Editing an antibody Fv against a bacterial FeoA protein

The target was a FeoA family protein, one of a group of small bacterial proteins associated with ferrous iron uptake.

Target sequence: MFPLTASLPGSRVRILQVLGGRGMQQRLWHMGLRPGTELRVIANAGGGPVLVAANGGARFGLGWGMAQRILVEEVREAAVHE

Starting Fv, with heavy (HC) and light (LC) variable domains: VH: QVQLVQSGAEVKKPGSSVKVSCKASGGTFSNSMFSWVRQAPGQGLEWMGWIWRSADATNYAQKFQGRVIITADESSNTAYMELNSLKSEDTAVYYCAKYSYLVDPYSPNSRTMVMDIWGQGTMVTVSS VL: DIVLTQTPLSLPVSLGDQASISCRSSQSLQSSSGNNYLHWYLQKPGQSPKLLIYKASNRASGVPDRFSGSGSGTDFTLKISRVEAEDLGVYFCSQDLFKAPITFGAGTKLELK

Here is the predicted structure of the unmutated complex.
């Protein structure tokens, strides 16, 4: 488990949880960013916004502080280690 | 290599407060998450809370909610834990611990955020 | 809170013995991706805890291969294939799912007979 800000471009991740109070979680939930959501990381230069694509092709630019609150795991193309 | 150096031992009276410092050296402090963990004499480890400045987030164990304040000063690379209304039961060694993002074996796109680097501990004795 | 129960609490050994320590969680520590967020620490006398094993089975840097972790879900085991004098101390399991308070087991003291 690691923050979205530690993800590599080109990788796929799944949201496990979002840190923060109920209001932060509700805002992200309405954007479709909730536990179980899969994201493809498009760009992450470090120290700036993280660009991701959700299922269905919607793209989000997430500020660094918000992306730090999003805890993820890698989604592997082959589940040989599960 | 990151090292955590904590402030020296303290002797306090019941009802007073203590503020323990934890300075990071030999690496970068930015984006780091820090926990405070205490250990009463002859006892196990008890998590108190964590701070994560870059996520603008703190979390406290319910037992310490309202008595503990965890802060960080990025300009000095120092985290702080303040415990108020001290009781004899608060006599313990207080540790700070920094999280590392360990690269997972056989999964270069995966990390594990875990308490990896620990300070030397600070003995706080609460006695009348 | 997630309770971690370690057994045994005291483990007397001779040098060269195999040692086995159990940690049981009140709730599953396994994620939907199959990762288990259970970690092992060693605290030697007069020292700070040191990370040994992360995510149930991964050795931290510099940890000898005589240490191995296994298990999933609620049941986890730390094994030492051949106990050396430097392995003596208190072993703690810990969980950090971050959705609940971080908790530790009560510890297992590995000591000479």
């Amino acid at each position: 488990m690691f923050p979205l800000t530690a993800s590599l471009p080109g990788s796929r991740v799944r949201i496990l949880q979002v840190l923060g109070g109920r209001g932060m979680q509700q805002r992200l939930w309405h954007m479709g960013l909730r536990p179980g959501t899969e994201l493809r990381v498009i760009a992450n230069a470090g120290g700036g916004p993280v660009l991701v694509a959700a299922n269905g092709g919607a793209r989000f630019g997430l500020g660094w502080g918000m992306a730090q609150r999003i805890l993820v795991e890698e989604v592997r193309e082959a589940a040989v280690h599960e | 290599q990151v090292q955590l150096v904590q402030s020296g031992a303290e002797v306090k009276k019941p009802g007073s407060s203590v503020k323990v410092s934890c300075k990071a050296s030999g690496g970068t402090f930015s984006n780091s998450m820090f926990s405070w963990v205490r250990q009463a004499p002859g006892q196990g480890l008890e998590w108190m809370g964590w701070i994560w400045r870059s996520a603008d987030a703190t979390n406290y164990a319910q037992k310490f909610q309202g008595r503990v304040i965890i802060t960080a000063d990025e300009s000095s690379n120092t985290a702080y834990m303040e415990l108020n209304s001290l009781k004899s039961e608060d006599t313990a060694v207080y540790y700070c611990a920094k999280y590392s993002y360990l690269v997972d074996p056989y999964s270069p796109n995966s990390r594990t955020m875990v308490m990896d680097i620990w300070g030397q501990g600070t003995m706080v004795t609460v006695s009348s | 809170d997630i309770v971690l129960t370690q057994t045994p609490l005291s483990l007397p050994v001779s040098l060269g013995d195999q040692a086995s320590i159990s940690c049981r969680s009140s709730q599953s520590l396994q994620s939907s991706s199959g990762n288990n967020y259970l970690h092992w620490y060693l605290q030697k006398p007069g020292q700070s805890p040191k990370l040994l094993i992360y995510k149930a089975s991964n050795r931290a840097s510099g940890v000898p291969d005589r240490f191995s972790g296994s298990g999933s879900g609620t049941d986890f085991t730390l094994k030492i294939s051949r106990v050396e004098a430097e392995d003596l101390g208190v072993y703690f399991c810990s969980q950090d799912l971050f959705k609940a308070p971080i908790t530790f087991g009560a510890g297992t003291k590995l000591e000479l007979k």

The site spanned the target's N-terminal loop from Met1, a stretch from Arg14 to Leu19, helical Gln68 and Arg69, and the strand and loop from Leu71 onward. Numbering is sequential along each chain, and residues without an HC or LC label belong to the target. All structures and outcomes were computed, and none was confirmed by experiment.

Trial 1. With histidine in place of LC Tyr37, predicted binding went down sharply. The tyrosine, in CDR-L1, had packed against Met1 and Glu73, hydrogen bonding to the backbone of the former and to the latter's side chain. The variant gave no reliable pose, but histidine was probably too short to bridge these residues.

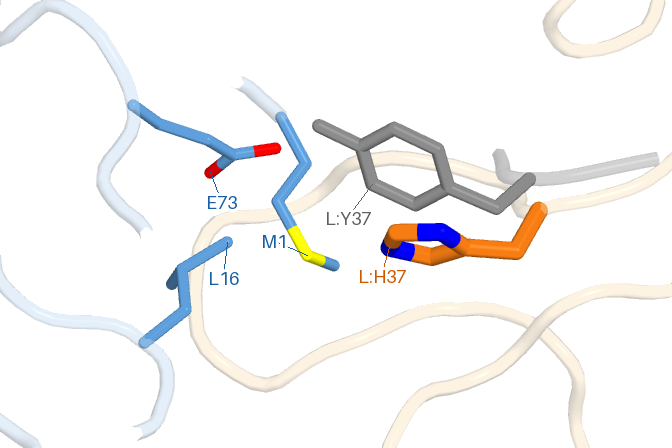
Histidine in place of LC Tyr37, laid onto the earlier pose near Met1, Leu16 and Glu73, with the old side chain gray, the new one orange and target residues blue. Here and below, any dashes link polar atoms that lie close in one sampled model; only those that persist from model to model count as bonds in the text.

Trial 2. Introducing threonine in place of HC Arg111 lowered predicted binding. This CDR-H3 arginine had rested against Phe2 and formed a backbone-to-backbone hydrogen bond with Met1. Threonine kept only the Phe2 contact, and LC Leu97 lost its bond to Gln17. Arginine's long, flexible, charged side chain may have suited the loop better.

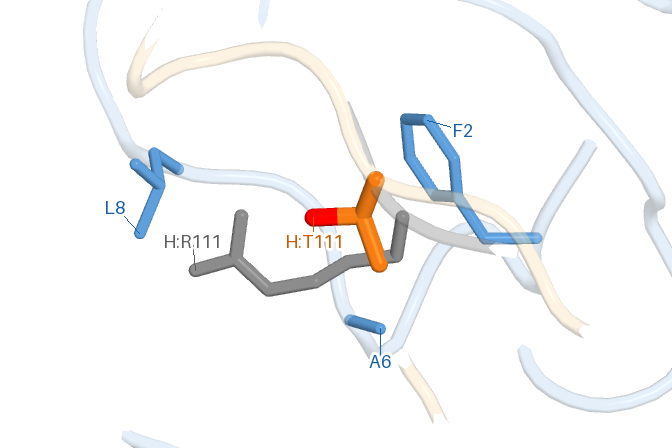
Threonine in place of HC Arg111, near Phe2, Ala6 and Leu8.

Trial 3. After lysine was put in place of LC Asn35, the modelled interface was plausibly as stable as before. Lysine kept this CDR-L1 position's packing against Glu73 but lost its hydrogen bond, and formed no salt bridge despite the opposite charges. That bond appeared dispensable, and the starting design remained the running best.

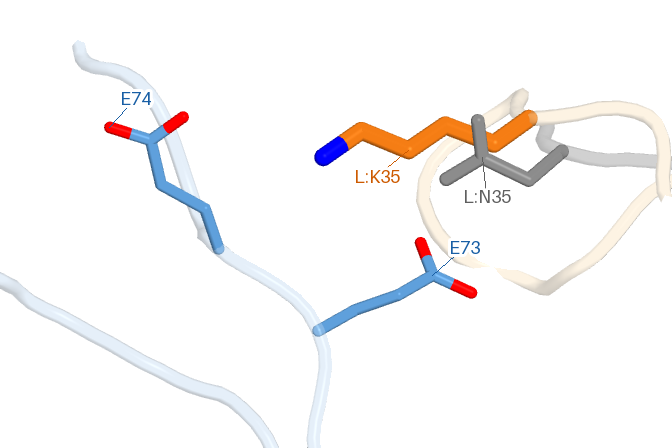
Lysine in place of LC Asn35, near Glu73 and Glu74.

Trial 4. There was reason to expect that tryptophan in place of HC Ser107 made binding stronger. The CDR-H3 serine had hydrogen bonded to Glu74 and Arg76. Tryptophan instead lay against Arg76, while HC Ser110 picked up a bond to Glu74 and HC Ser54 gained packing on Trp64 and Gln68. Aromatic rings pair well with arginine, which may have outweighed some lost packing around Glu73 and Glu74. This became the running best.

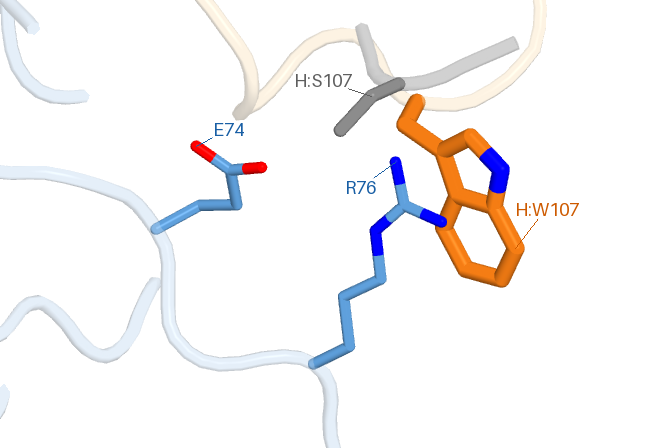
Tryptophan in place of HC Ser107, near Glu74 and Arg76.

Trial 5. With phenylalanine in place of HC Trp52, predicted binding went down. The CDR-H2 tryptophan had covered Pro3, Leu19, Gln68 and Leu71. The smaller ring no longer reached Leu71, and the salt bridge from HC Asp56 to Arg69 disappeared. This mostly hydrophobic patch seemed to need the larger ring.

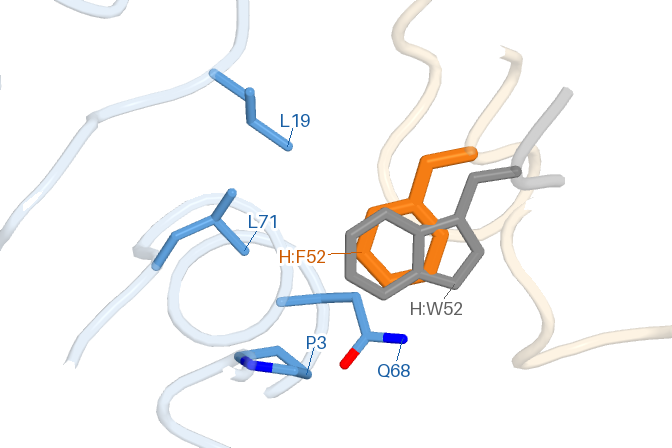
Phenylalanine in place of HC Trp52, near Pro3, Leu19, Gln68 and Leu71.

Trial 6. Introducing leucine in place of LC Phe98 left predicted binding intact. This CDR-L3 position kept its contact with Met1 and lost Leu71, while HC Tyr101 gained packing on Ala6. A smaller hydrophobic side chain was apparently enough here, but offered no advantage and was not kept.

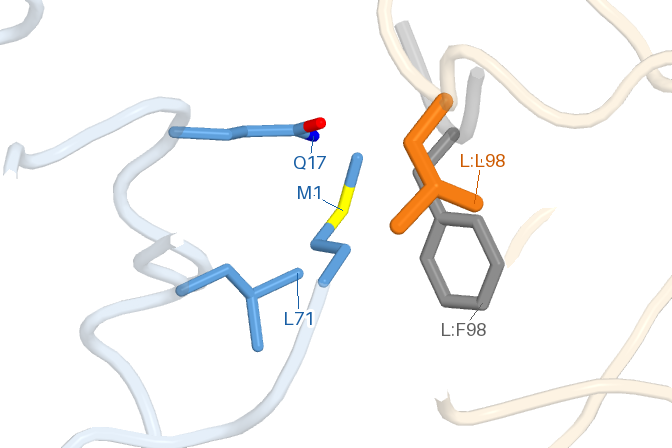
Leucine in place of LC Phe98, near Met1, Gln17 and Leu71.

Trial 7. After proline in place of HC Val103, serine in place of HC Trp107 and arginine in place of HC Pro108, the modelled interface was plausibly far less stable. Position 103 made no lasting contact either way, and 108 only grazed Leu8. Serine traded the Arg76 packing for a bond to Glu74, and HC Arg111 lost its backbone bond to Met1. Undoing trial 4 probably contributed, though moving a proline could also have reshaped CDR-H3.

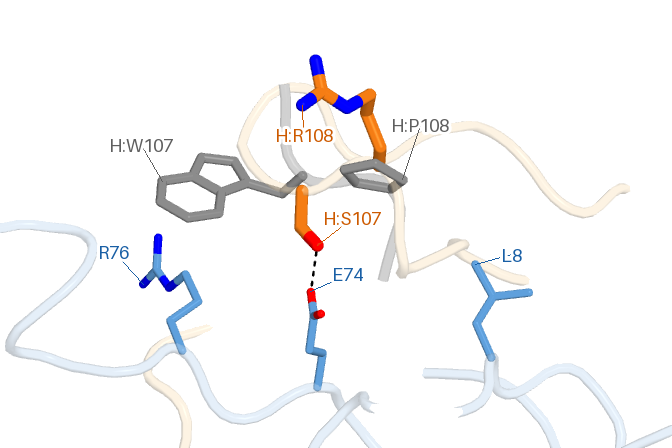
Serine in place of HC Trp107 and arginine in place of HC Pro108, near Leu8, Glu74 and Arg76.

Trial 8. There was reason to expect that leucine in place of HC Ser54, asparagine in place of HC Ala55 and valine in place of HC Arg111 together made binding much weaker. The original residues had hydrogen bonded to Gln68, Arg69 and Met1, respectively, the latter two through their backbones. No dependable pose emerged, and no single edit could be blamed.

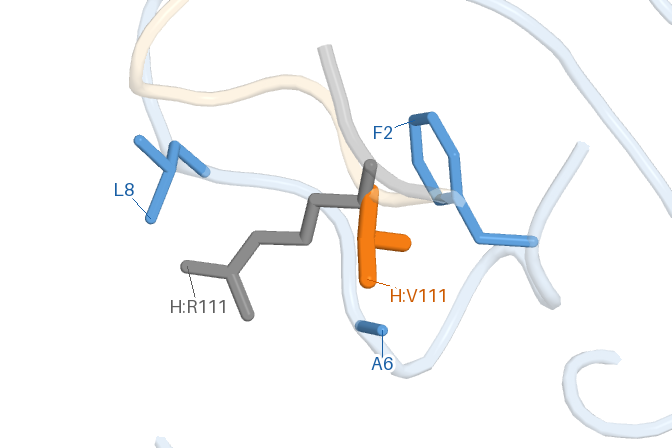
Valine in place of HC Arg111, laid onto the earlier pose near Phe2, Ala6 and Leu8.

Trial 9. With aspartate in place of HC Arg111, tyrosine in place of HC Thr112 and glutamine in place of LC Ser33, predicted binding fell steeply. The arginine had lain against Phe2 and Ala6, the threonine had brushed Met1, and the CDR-L1 serine had bonded to Arg14, Glu73 and the Glu74 backbone. The variant could not be placed with confidence, leaving charge reversal and added bulk as possible causes.

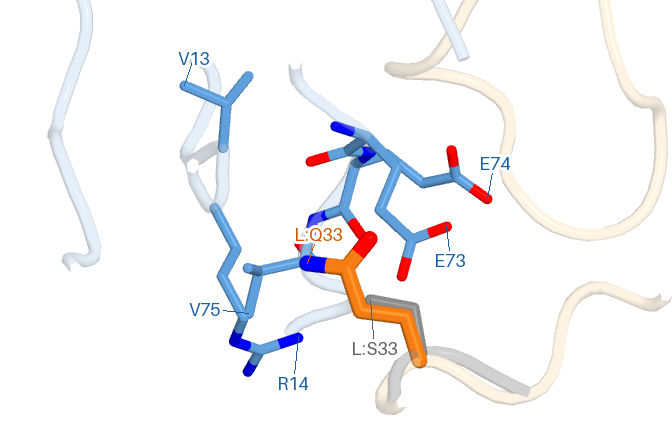
Glutamine in place of LC Ser33, laid onto the earlier pose near Arg14, Glu73 and Glu74.

Trial 10. Introducing phenylalanine in place of HC Met113 greatly lowered predicted binding. The CDR-H3 methionine had paired its backbone with Met1 and nestled against Phe2 and Pro3. The variant's pose was uncertain, but a rigid ring may have been unable to fit where the flexible methionine did.

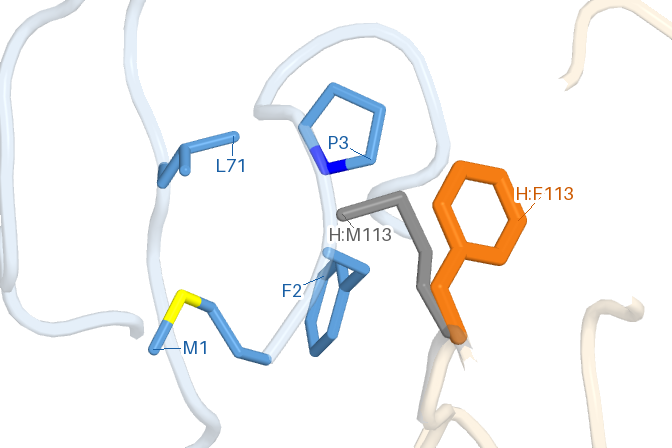
Phenylalanine in place of HC Met113, laid onto the earlier pose near Met1, Phe2, Pro3 and Leu71.

Trial 11. After alanine in place of LC Ser31, asparagine in place of LC Ser33 and serine in place of LC Lys99, the modelled interface was plausibly much less stable. Both original serines had hydrogen bonded to Glu73, whereas the lysine had hardly reached Gln17. Removing those hydroxyls may have unsettled CDR-L1, but there was no trustworthy pose to inspect.

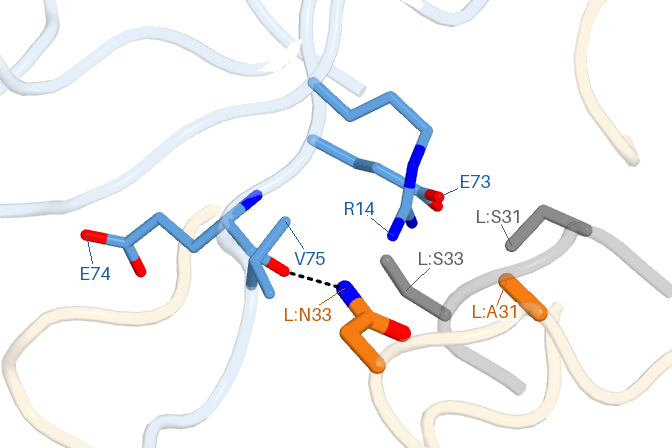
Asparagine in place of LC Ser33 and alanine in place of LC Ser31, near Arg14, Glu73 and Glu74.

Trial 12. There was reason to expect that asparagine in place of LC Ser33, by itself, made binding much weaker. Asparagine kept the Glu73 packing and the bond to the Glu74 backbone, and its own backbone bonded to Arg76. However, the bonds to Arg14 and Glu73 vanished, as did LC Asn35's bond to Glu73. A larger polar group perhaps fitted this spot poorly, and this edit alone could have accounted for trial 11.

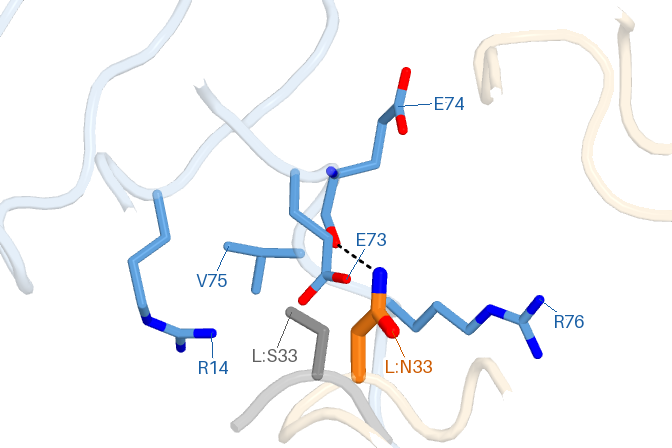
Asparagine in place of LC Ser33, near Arg14, Glu73, Glu74 and Arg76.

Trial 13. With serine in place of HC Arg111, predicted binding went down a long way. Arginine's backbone bond to Met1 and its packing on Phe2 and Ala6 gave way to glancing contact with Met1 and Phe2. HC Met113 also came off Phe2, suggesting that the loop had loosened from the target's N-terminus.

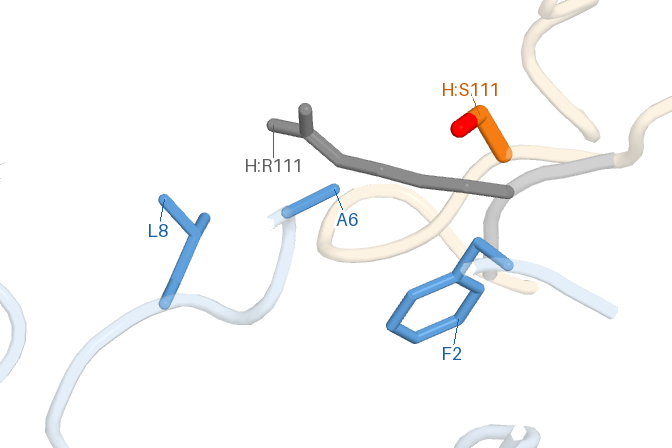
Serine in place of HC Arg111, near Phe2, Ala6 and Leu8.

Trial 14. Introducing tryptophan in place of HC Tyr101, glutamate in place of LC Tyr37 and phenylalanine in place of LC Leu97 sharply lowered predicted binding. HC Tyr101 had rested on Pro3, LC Tyr37 had bridged Met1 and Glu73, and LC Leu97 had only skimmed Met1. No convincing pose resulted. A glutamate beside Glu73 could have been repelled, although its effect was not isolated.

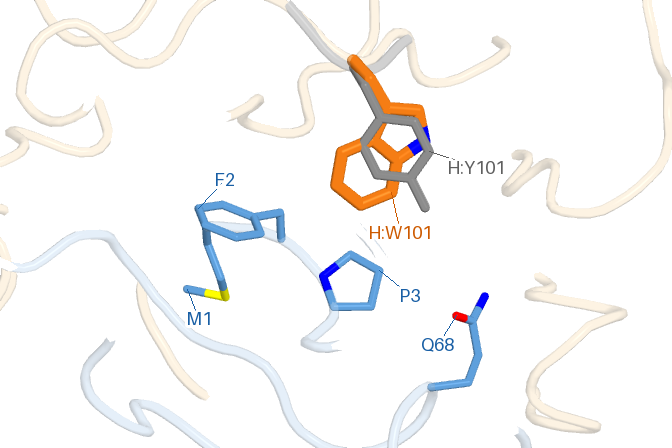
Tryptophan in place of HC Tyr101, laid onto the earlier pose near Met1, Phe2, Pro3 and Gln68.

Trial 15. After arginine was put in place of HC Ser54, the modelled interface was plausibly far less stable. The CDR-H2 serine had touched Trp64 and both packed against and hydrogen bonded to Gln68. Arginine retained only Trp64, so a small hydroxyl side chain seemed better suited to this helix.

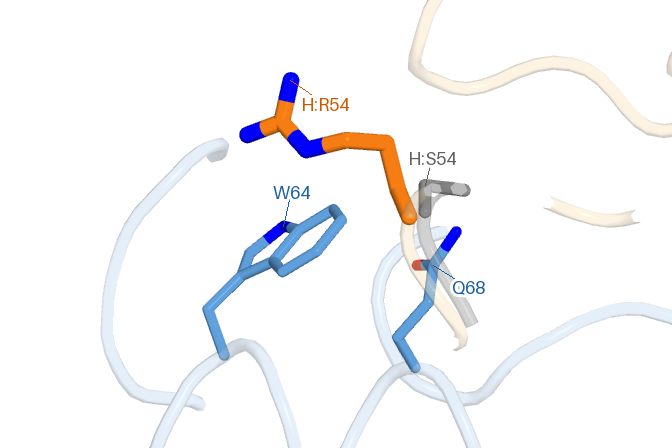
Arginine in place of HC Ser54, near Trp64 and Gln68.

Trial 16. There was reason to expect that tryptophan in place of HC Arg111 made binding much weaker. Yet tryptophan kept the Met1 backbone bond and the packing on Phe2 and Ala6, and added a bond to the Ala6 backbone. Its own contacts did not explain the drop, though HC Ser110 and LC Asn35 lost their bonds to Glu74. Arginine's charge may have mattered near that acidic residue.

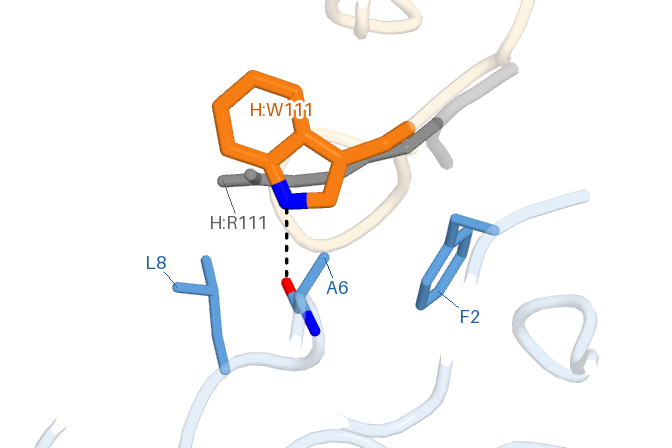
Tryptophan in place of HC Arg111, near Phe2, Ala6 and Leu8.

Trial 17. With asparagine in place of HC Arg111, arginine in place of LC Asn35 and threonine in place of LC Lys99, predicted binding dropped heavily. The new arginine formed a salt bridge with Glu73, and the threonine reached Met1 and Gln17. The asparagine, however, scarcely met Met1 and Phe2. Earlier trials made position 111 the likeliest cause, without proving it.

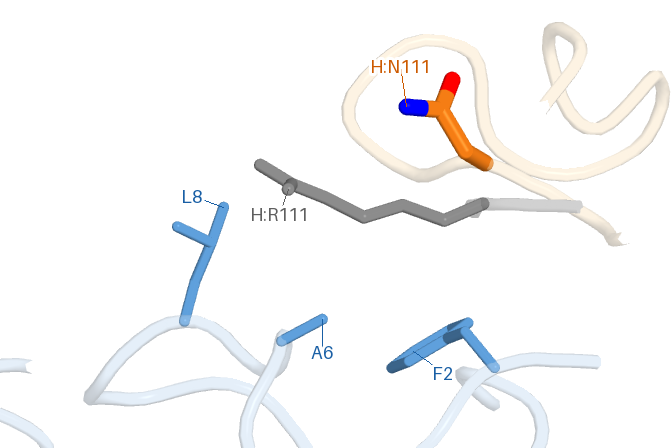
Asparagine in place of HC Arg111, near Phe2, Ala6 and Leu8.

Trial 18. Introducing valine in place of HC Ala55, proline in place of LC Ser33 and tryptophan in place of LC Phe98 raised predicted binding. Valine exchanged a backbone bond to Arg69 for packing on Gln68 and Arg69. Tryptophan kept Met1 and gave up Leu71, but packed against Leu16 and bonded to its backbone. Proline shed all the serine's hydrogen bonds and merely brushed Ala78, so those bonds were not indispensable in this combination. Better packing or a stiffer CDR-L1 may have compensated, but the credit could not be divided. All three edits were kept.

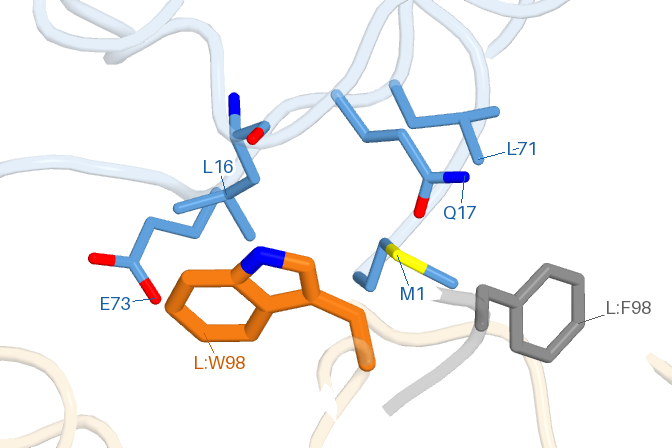
Tryptophan in place of LC Phe98, near Met1, Leu16, Gln17, Leu71 and Glu73.

That design was the overall best, carrying HC Val55, HC Trp107, LC Pro33 and LC Trp98. Its modelled interface was confident, and its predicted binding was far better than the start's.

Final design: VH: QVQLVQSGAEVKKPGSSVKVSCKASGGTFSNSMFSWVRQAPGQGLEWMGWIWRSVDATNYAQKFQGRVIITADESSNTAYMELNSLKSEDTAVYYCAKYSYLVDPYWPNSRTMVMDIWGQGTMVTVSS VL: DIVLTQTPLSLPVSLGDQASISCRSSQSLQSSPGNNYLHWYLQKPGQSPKLLIYKASNRASGVPDRFSGSGSGTDFTLKISRVEAEDLGVYFCSQDLWKAPITFGAGTKLELK

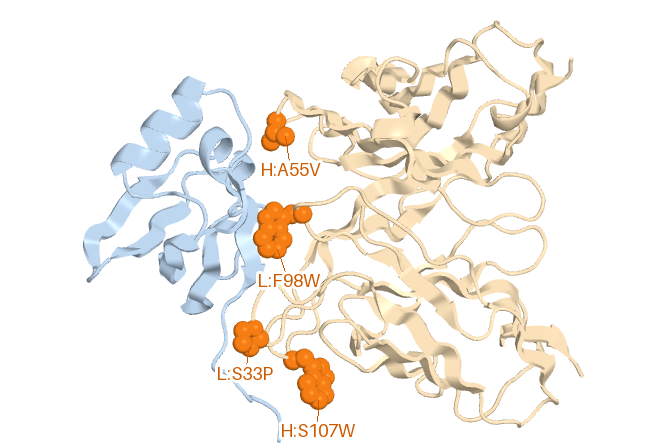
The whole final complex, with the target pale blue, the binder pale orange and side chains that differ from the start as orange spheres.

The predictions favored a close grip on the target's N-terminus, with flexible HC Met113 against Met1 and Phe2, and LC Tyr37 bridging Met1 and Glu73. They favored arginine at HC 111, which in the final model packed on Phe2 and formed a salt bridge with Glu74. The patch of Pro3, Leu19 and Leu71 suited a large aromatic at HC 52, Gln68 suited serine at HC 54, and Glu73 drew hydroxyl groups from CDR-L1.

Tryptophan was favored at HC 107, although its neighbors HC Pro108 and HC Asn109 made the Arg76 contacts in the final model. HC Val55, LC Pro33 and LC Trp98 were supported only as a set, while LC 35 and LC 98 each tolerated a single edit. The predictions argued against replacing HC Arg111, shortening LC Tyr37 or HC Trp52, and placing phenylalanine at HC 113, arginine at HC 54 or asparagine at LC 33.